The target is the Transcription regulator PadR N-terminal domain-containing protein from a Heimdallarchaeota archaeon.

Target sequence: MDELEDQYSKWKGQLNRGLIEFVTLLLLRKERHGYDILQLIRANIPVAEEIADGPIYALLSRLKHRGFLSSKLLQKQGKNRRYFSLTSSGVNLLQKMLQDWEIITSAIGEFQDISES

Starting binder sequence: MTKKEIKAEIKSLEKQQEAVFKILDKLDEQGEDGEERKRAQNIVYELKKRIDELEEELNEIEEEEENQ

Computed backbone of the complex, before any changes:
């Protein structure tokens, strides 16, 4: 039982690192502030429901630094919030990820059929 | 702080973030997913919060100058 939980937790951690980056880019096809991204991930991805602010904002900062995101500091409803959006390089990165994701999901489906037959 | 001082401080903080990004890049190459990564991520986040504060202050000064 402890071995099961330990292995599952390890697998979840490794999965979340790549998945969160992919989902963040996917969500940023629409301009969003960082808190919105955090809440959407927590609400819709159970394996990431406990993700903290630090990892999300560090990821956003790294992606912006690498040229995949741009940002603006805007005042809305009396609060200053930093909004992010994809650059053209960010769109290209997301398109590559989407293509690979489709290949991966198709392959998983095939592997599931092989094992049951 | 003057506009010039604010801009210089922002650049200094961004340079610090770059150094931490290199640490995170190395951790990514190693596949390490532990406390060192969490500390580095927190440092990036703290630097980001300070940069945002300074950019807000800079915007306020520039708005005041435009309204004069």
């Amino acid at each position: 039982m402890d071995e099961l939980e330990d292995q599952y937790s390890k697998w979840k951690g490794q999965l979340n690192r790549g998945l969160i980056e992919f989902v963040t880019l996917l969500l940023l096809r629409k301009e969003r502030h960082g808190y919105d991204i955090l809440q959407l991930i927590r609400a819709n991805i159970p394996v990431a429901e406990e993700i903290a602010d630090g990892p999300i904002y560090a990821l956003l900062s790294r992606l912006k630094h690498r040229g995949f995101l741009s940002s603006k500091l805007l005042q809305k409803q009396g609060k200053n919030r930093r909004y992010f959006s994809l650059t053209s390089s960010g769109v290209n990165l997301l398109q590559k990820m989407l293509q690979d994701w489709e290949i991966i999901t198709s392959a998983i489906g095939e592997f599931q059929d092989i094992s049951e037959s | 702080m003057t506009k010039k001082e604010i801009k210089a401080e922002i650049k200094s903080l961004e340079k610090q973030q770059e150094a931490v990004f290199k640490i995170l890049d190395k951790l990514d190459e190693q596949g390490e997913d532990g406390e060192e990564r969490k500390r580095a991520q927190n440092i990036v986040y703290e630097l980001k919060k300070r940069i945002d504060e300074l950019e807000e202050e800079l915007n306020e000064i520039e708005e005041e100058e435009e309204n004069q």

Every structure and binding outcome here comes from prediction, and none from measurement.

## Trial 1: positions 41 and 48

The binder's second helix takes glutamate in place of Gln41, which rests on the target's Pro55 and Ala58, and tyrosine in place of Lys48, which rests on Tyr57. The pair is predicted to boost binding and becomes the best design so far. Glu41 keeps the old contacts, while Tyr48 adds the target's Arg82 and Phe84. An aromatic ring may suit this patch, though either replacement could be responsible.

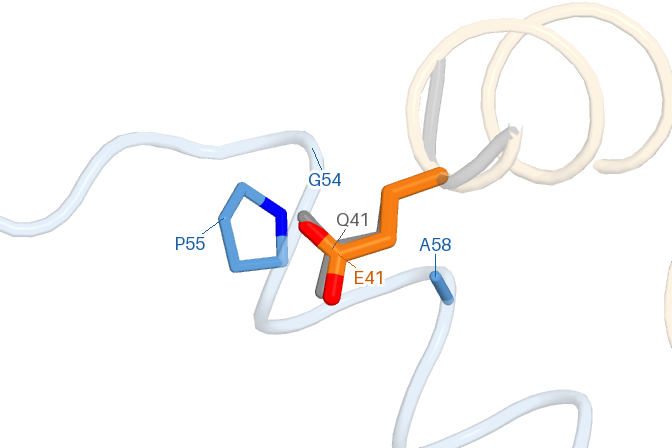
Glutamate in place of Gln41 near the target's Gly54, Pro55 and Ala58, with the old side chain gray, the new one orange and target residues blue. In every panel, a dashed line is a polar contact in that particular model; some don't hold up in repeat predictions, and the text doesn't count them.

## Trial 2: positions 17 and 24

The binder's first helix receives tyrosine in place of Gln17, which grazes the target's Ser61, and methionine in place of Leu24, which lies against Arg62. These are predicted to destabilize the complex greatly. No reliable binding arrangement emerges, leaving the cause unclear.

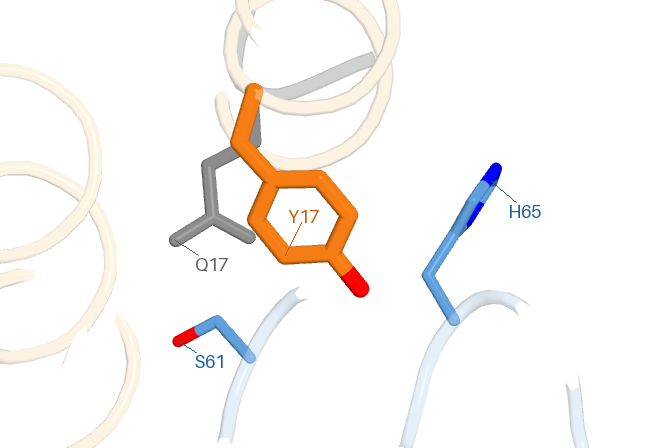
Tyrosine in place of Gln17, overlaid on the earlier pose near the target's Ser61 and His65.

## Trial 3: positions 48 and 56

This trial puts valine in place of Tyr48, which covers the target's Tyr57, Arg82 and Phe84, and aspartate in place of Glu56, which touches Asn80. The changes are predicted to diminish binding. Asp56 hydrogen-bonds to Asn80, but Val48 only brushes Tyr57 and Ser61, so the lost ring is the likelier cause.

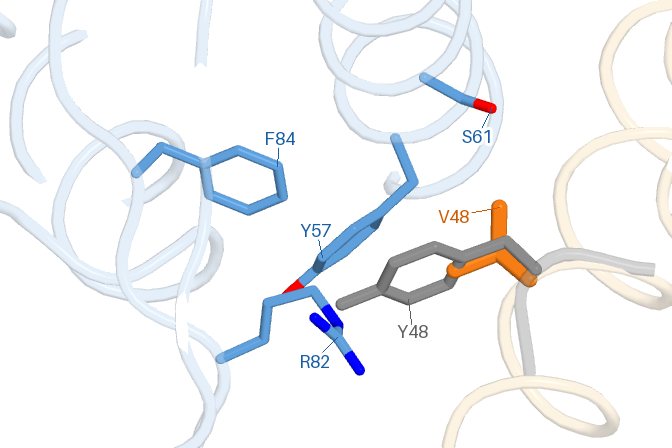
Valine in place of Tyr48, with the target's Tyr57, Ser61, Arg82 and Phe84.

## Trial 4: positions 18 and 56

Aspartate goes in place of Glu18, which lies against the target's His65, and leucine in place of Glu56, beside Asn80. Predicted binding is essentially unchanged, and the best design so far stays. Asp18 hydrogen-bonds to His65 and Leu56 adds Leu73, suggesting that these outlying contacts matter little or offset each other.

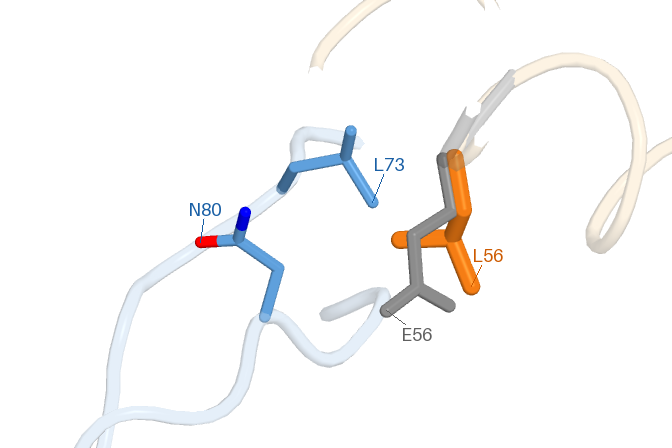
Leucine in place of Glu56, with the target's Leu73 and Asn80.

## Trial 5: positions 37, 48 and 52

The binder takes threonine in place of Arg37, phenylalanine in place of Tyr48 and glutamate in place of Asp52. Arg37 sits near the target's like-charged Arg17 and Arg62, Tyr48 covers Tyr57, Arg82 and Phe84, and Asp52 forms a salt bridge with Arg82. The combination is predicted to diminish binding sharply. The binder cannot be placed with confidence, so contacts offer no explanation.

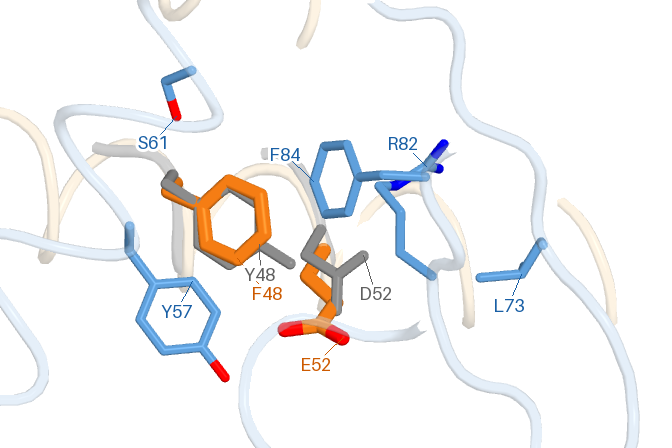
Phenylalanine in place of Tyr48 and glutamate in place of Asp52, with the target's Tyr57, Arg82 and Phe84.

## Trial 6: positions 28 and 55

Valine comes in place of Asp28, which pairs with the target's Arg17 and Arg62, and glutamine in place of Glu55, which pairs with Arg82. Together they are predicted to destabilize the complex severely. The pose is uncertain, but removing acids that face arginines is a plausible cause.

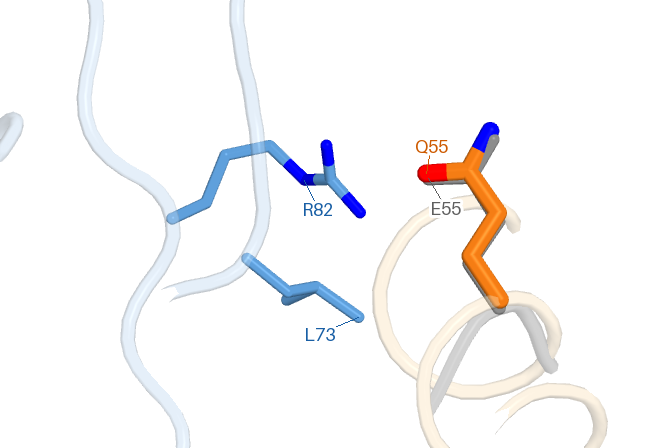
Glutamine in place of Glu55, overlaid on the earlier pose near the target's Leu73 and Arg82.

## Trial 7: positions 28, 45 and 55

The same arginine partners change, with threonine in place of Asp28 and tyrosine in place of Glu55. Lysine also goes in place of Tyr45, which hydrogen-bonds to the target's Asp53 and lies along Gly54 and Tyr57. The set is predicted to diminish binding greatly. Again no dependable pose appears, and the missing acids may be why.

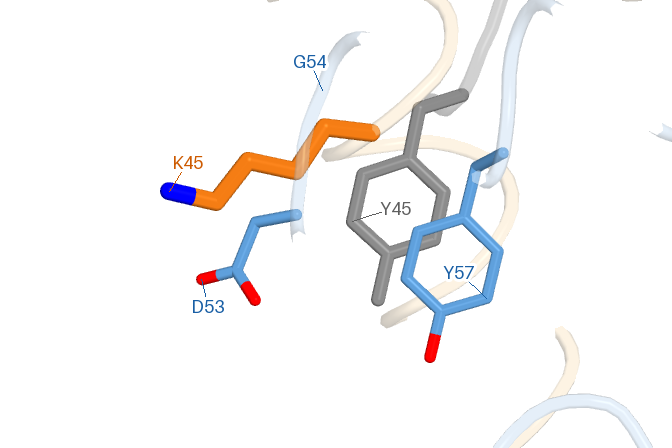
Lysine in place of Tyr45, with the target's Asp53, Gly54 and Tyr57.

## Trial 8: positions 28, 44 and 56

This variant has glutamine in place of Asp28, isoleucine in place of Val44 and histidine in place of Glu56. The originals meet the target's Arg17 and Arg62, its Ala58, and its Asn80, respectively. The replacements are predicted to destabilize the complex. Ile44 still touches Ala58, and His56 reaches Leu73 and the Asn80 backbone. Gln28 merely hydrogen-bonds to Arg62, and its lost charge may be costly even though the binder's Glu41 now pairs with Arg17.

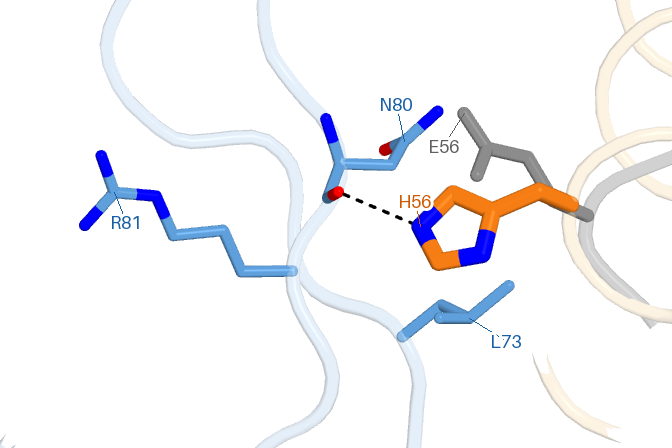
Histidine in place of Glu56, with the target's Leu73, Asn80 and Arg81.

## Trial 9: position 49

The sole replacement is phenylalanine in place of Lys49, which has no consistent target partner. It is predicted to diminish binding. Phe49 settles against the target's Tyr57, an added contact that does not explain the loss.

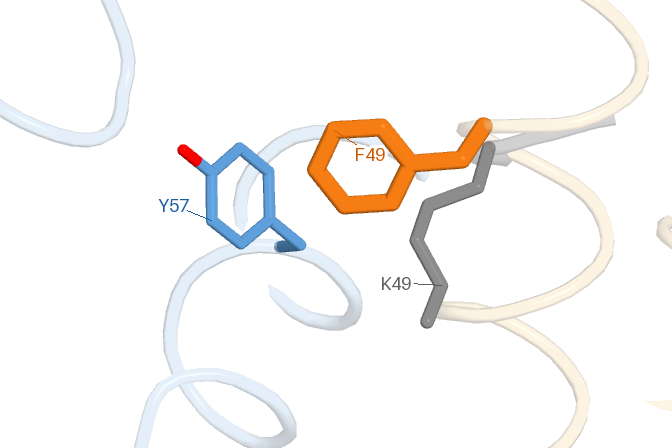
Phenylalanine in place of Lys49, with the target's Tyr57.

## Trial 10: positions 21 and 37

Glutamate goes in place of Phe21, which spans the target's Ser61, Arg62 and His65, and histidine in place of Arg37, which touches Arg17. Predicted binding diminishes steeply. Glu21 hydrogen-bonds to Ser61 and His65, while His37 scarcely reaches Arg17. The new polar bonds may be poor compensation for a broad nonpolar face.

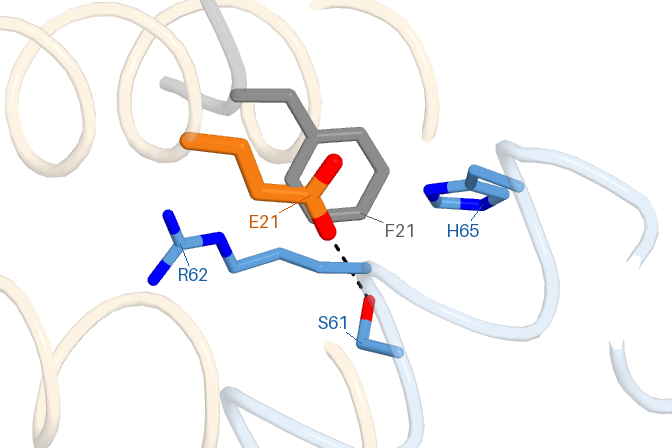
Glutamate in place of Phe21, with the target's Ser61, Arg62 and His65.

## Trial 11: position 52

The binder receives threonine in place of Asp52, a salt-bridge partner of the target's Arg82. This replacement alone is predicted to stabilize the complex, giving a new best design so far. Thr52 hydrogen-bonds to Arg82. With the binder's Glu55 already pairing with that arginine, a neutral neighbor may avoid crowding negative charges.

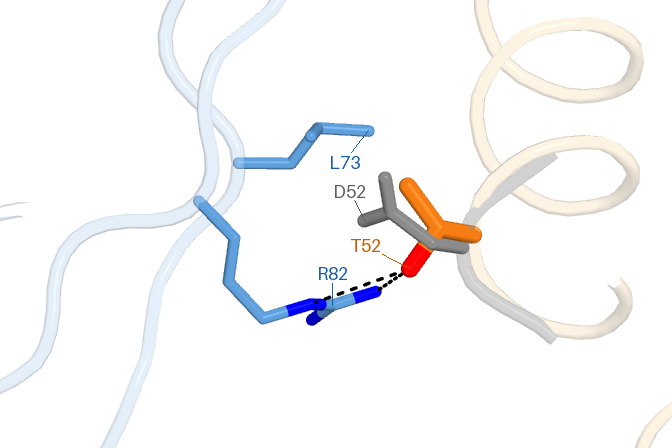
Threonine in place of Asp52, with the target's Leu73 and Arg82.

## Trial 12: positions 21, 37 and 49

This trial combines isoleucine in place of Phe21, threonine in place of Arg37 and phenylalanine in place of Lys49. Phe21 spans the target's Ser61, Arg62 and His65, Arg37 touches Arg17, and Lys49 lacks a partner. The variant is predicted to diminish binding. Ile21 keeps the same neighbors, Thr37 loses contact and Phe49 meets Tyr57. Phe49 could account for the decline, given trial 9.

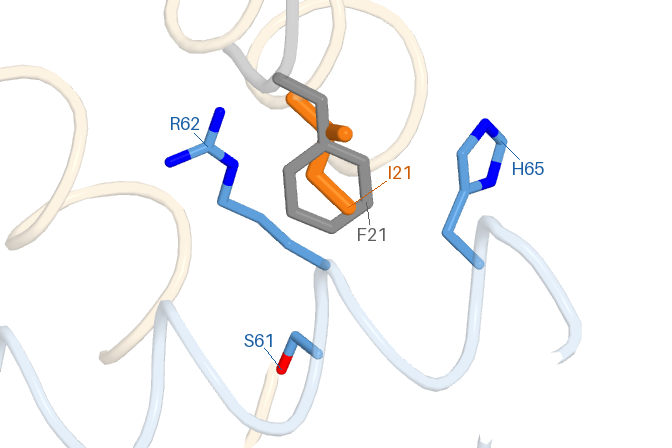
Isoleucine in place of Phe21, with the target's Ser61, Arg62 and His65.

## Trial 13: positions 45 and 55

Lysine goes in place of Tyr45, which lies along the target's Asp53, Gly54 and Tyr57, and tyrosine in place of Glu55, the partner of Arg82. The complex is predicted to be strongly destabilized. Lys45 keeps its neighbors and forms a salt bridge with Asp53, whereas Tyr55 only skims Leu73 and Arg82. The lost pairing with Arg82 is the likelier cause.

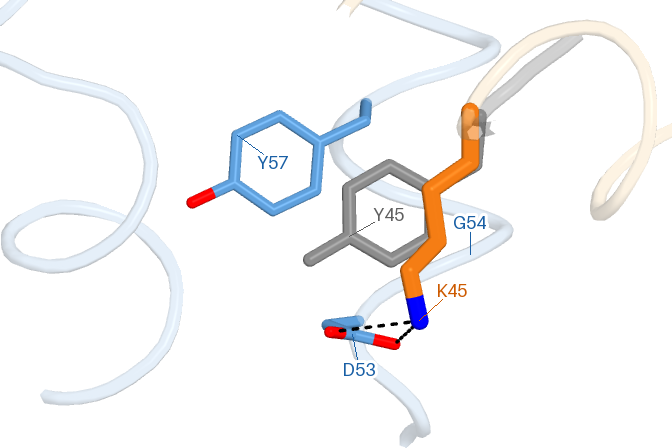
Lysine in place of Tyr45, with the target's Asp53, Gly54 and Tyr57.

## Trial 14: positions 45, 49 and 56

Here lysine in place of Tyr45 accompanies phenylalanine in place of both Lys49 and Glu56. Tyr45 contacts the target's Asp53, Gly54 and Tyr57, Lys49 has no steady partner, and Glu56 touches Asn80. The set is predicted to boost binding and becomes the best design so far. Lys45 pairs with Asp53, Phe49 meets Tyr57, and Phe56 spreads over Leu73, Leu74, Asn80 and Arg81. Lysine is evidently tolerated here, which points to Tyr55 in trial 13. Phe49 may benefit from its changed neighbors.

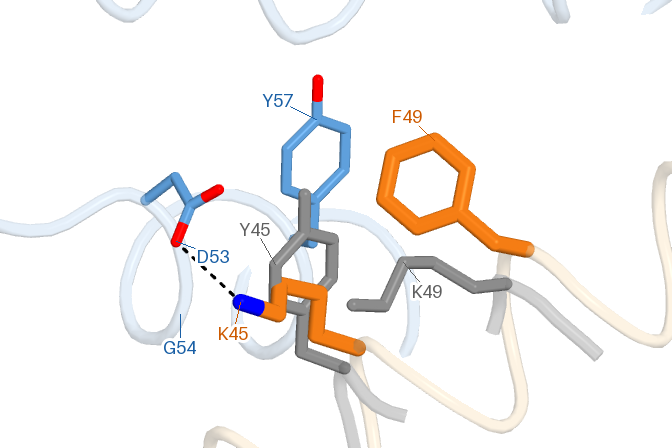
Lysine in place of Tyr45 and phenylalanine in place of Lys49, with the target's Asp53, Gly54 and Tyr57.

## Trial 15: positions 41, 48 and 49

The binder takes glutamine in place of Glu41, phenylalanine in place of Tyr48 and leucine in place of Phe49. Glu41 rests on the target's Pro55 and Ala58, both rings touch Tyr57, and Tyr48 also reaches Arg82 and Phe84. These replacements are predicted to diminish binding greatly. Gln41 and Phe48 keep their contacts, while Leu49 loses Tyr57. That loss, the missing charge or the missing hydroxyl could each contribute.

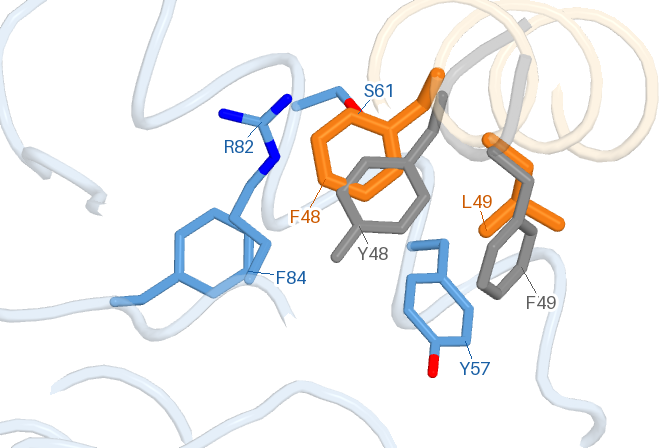
Phenylalanine in place of Tyr48 and leucine in place of Phe49, with the target's Tyr57, Arg82 and Phe84.

## Trial 16: position 56

Serine goes in place of Phe56, which covers the target's Leu73, Leu74, Asn80 and Arg81. The predicted stability of the complex holds about level, and Phe56 stays. Ser56 touches only Asn80, so the ring seems dispensable, and the gain in trial 14 probably comes from Lys45, alone or with Phe49.

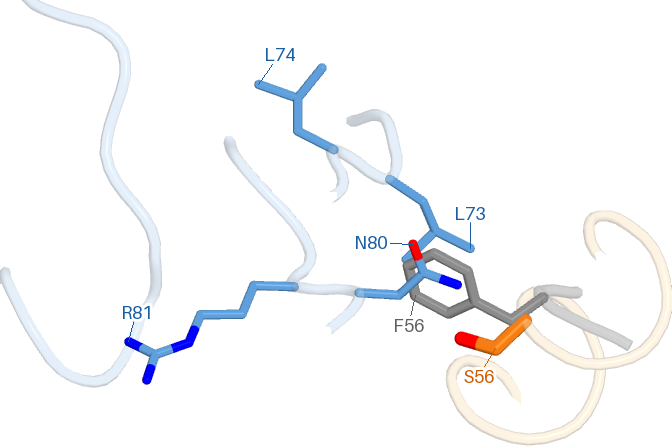
Serine in place of Phe56, with the target's Leu73, Leu74, Asn80 and Arg81.

## Trial 17: positions 21, 25 and 37

The replacements are tyrosine in place of Phe21, glutamate in place of Asp25 and tryptophan in place of Arg37. Phe21 spans the target's Ser61, Arg62 and His65, Asp25 pairs with Arg62 and Arg66, and Arg37 touches Arg17. A severe destabilization of the complex is predicted. No trustworthy pose results, so crowding by the larger side chains is only a guess.

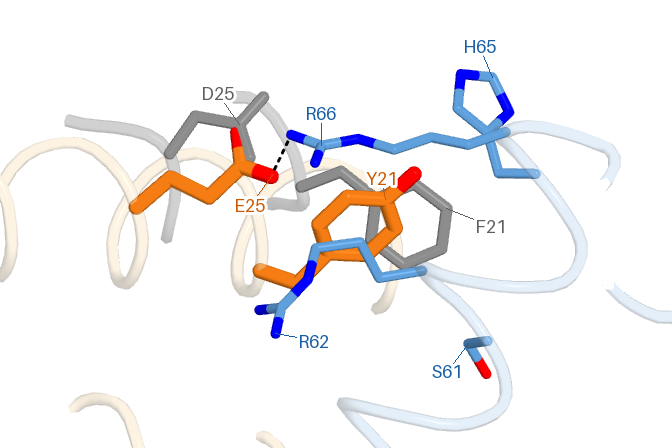
Tyrosine in place of Phe21 and glutamate in place of Asp25, with the target's Ser61, Arg62, His65 and Arg66.

## What the predictions favor

The best design overall comes from trial 14 and carries Glu41, Lys45, Tyr48, Phe49, Thr52 and Phe56. Its interface is confidently modelled, and it is predicted to bind far better than the starting design.

Final binder sequence: MTKKEIKAEIKSLEKQQEAVFKILDKLDEQGEDGEERKRAENIVKELYFRITELEFELNEIEEEEENQ

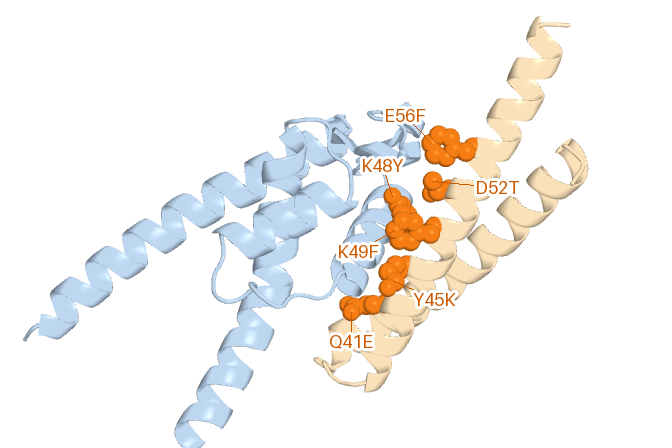
The whole final complex, with the target pale blue, the binder pale orange and side chains that differ from the start as orange spheres.

The predictions favor acids facing the target's arginines: binder Asp25 and Asp28 at Arg62, with Asp25 also reaching Arg66, and Glu55 at Arg82. Beside Glu55, neutral Thr52 is preferred to aspartate. The best design sets the rings of Phe21 over the target's Ser61, Arg62 and His65, and of Tyr48 over Tyr57, Arg82 and Phe84. Between these sites, its Glu41 and Val44 rest on the target's Ala58, and Lys45 pairs with Asp53. Binder position 56 accepts large or small side chains.

The predictions argue against neutralizing binder Asp28 or Glu55, and against replacing Phe21, Arg37 or Tyr48, although these were only changed alongside other residues. Extra contact alone is a poor guide, since phenylalanine at position 49 diminishes predicted binding when added by itself and belongs to a better design only together with other replacements.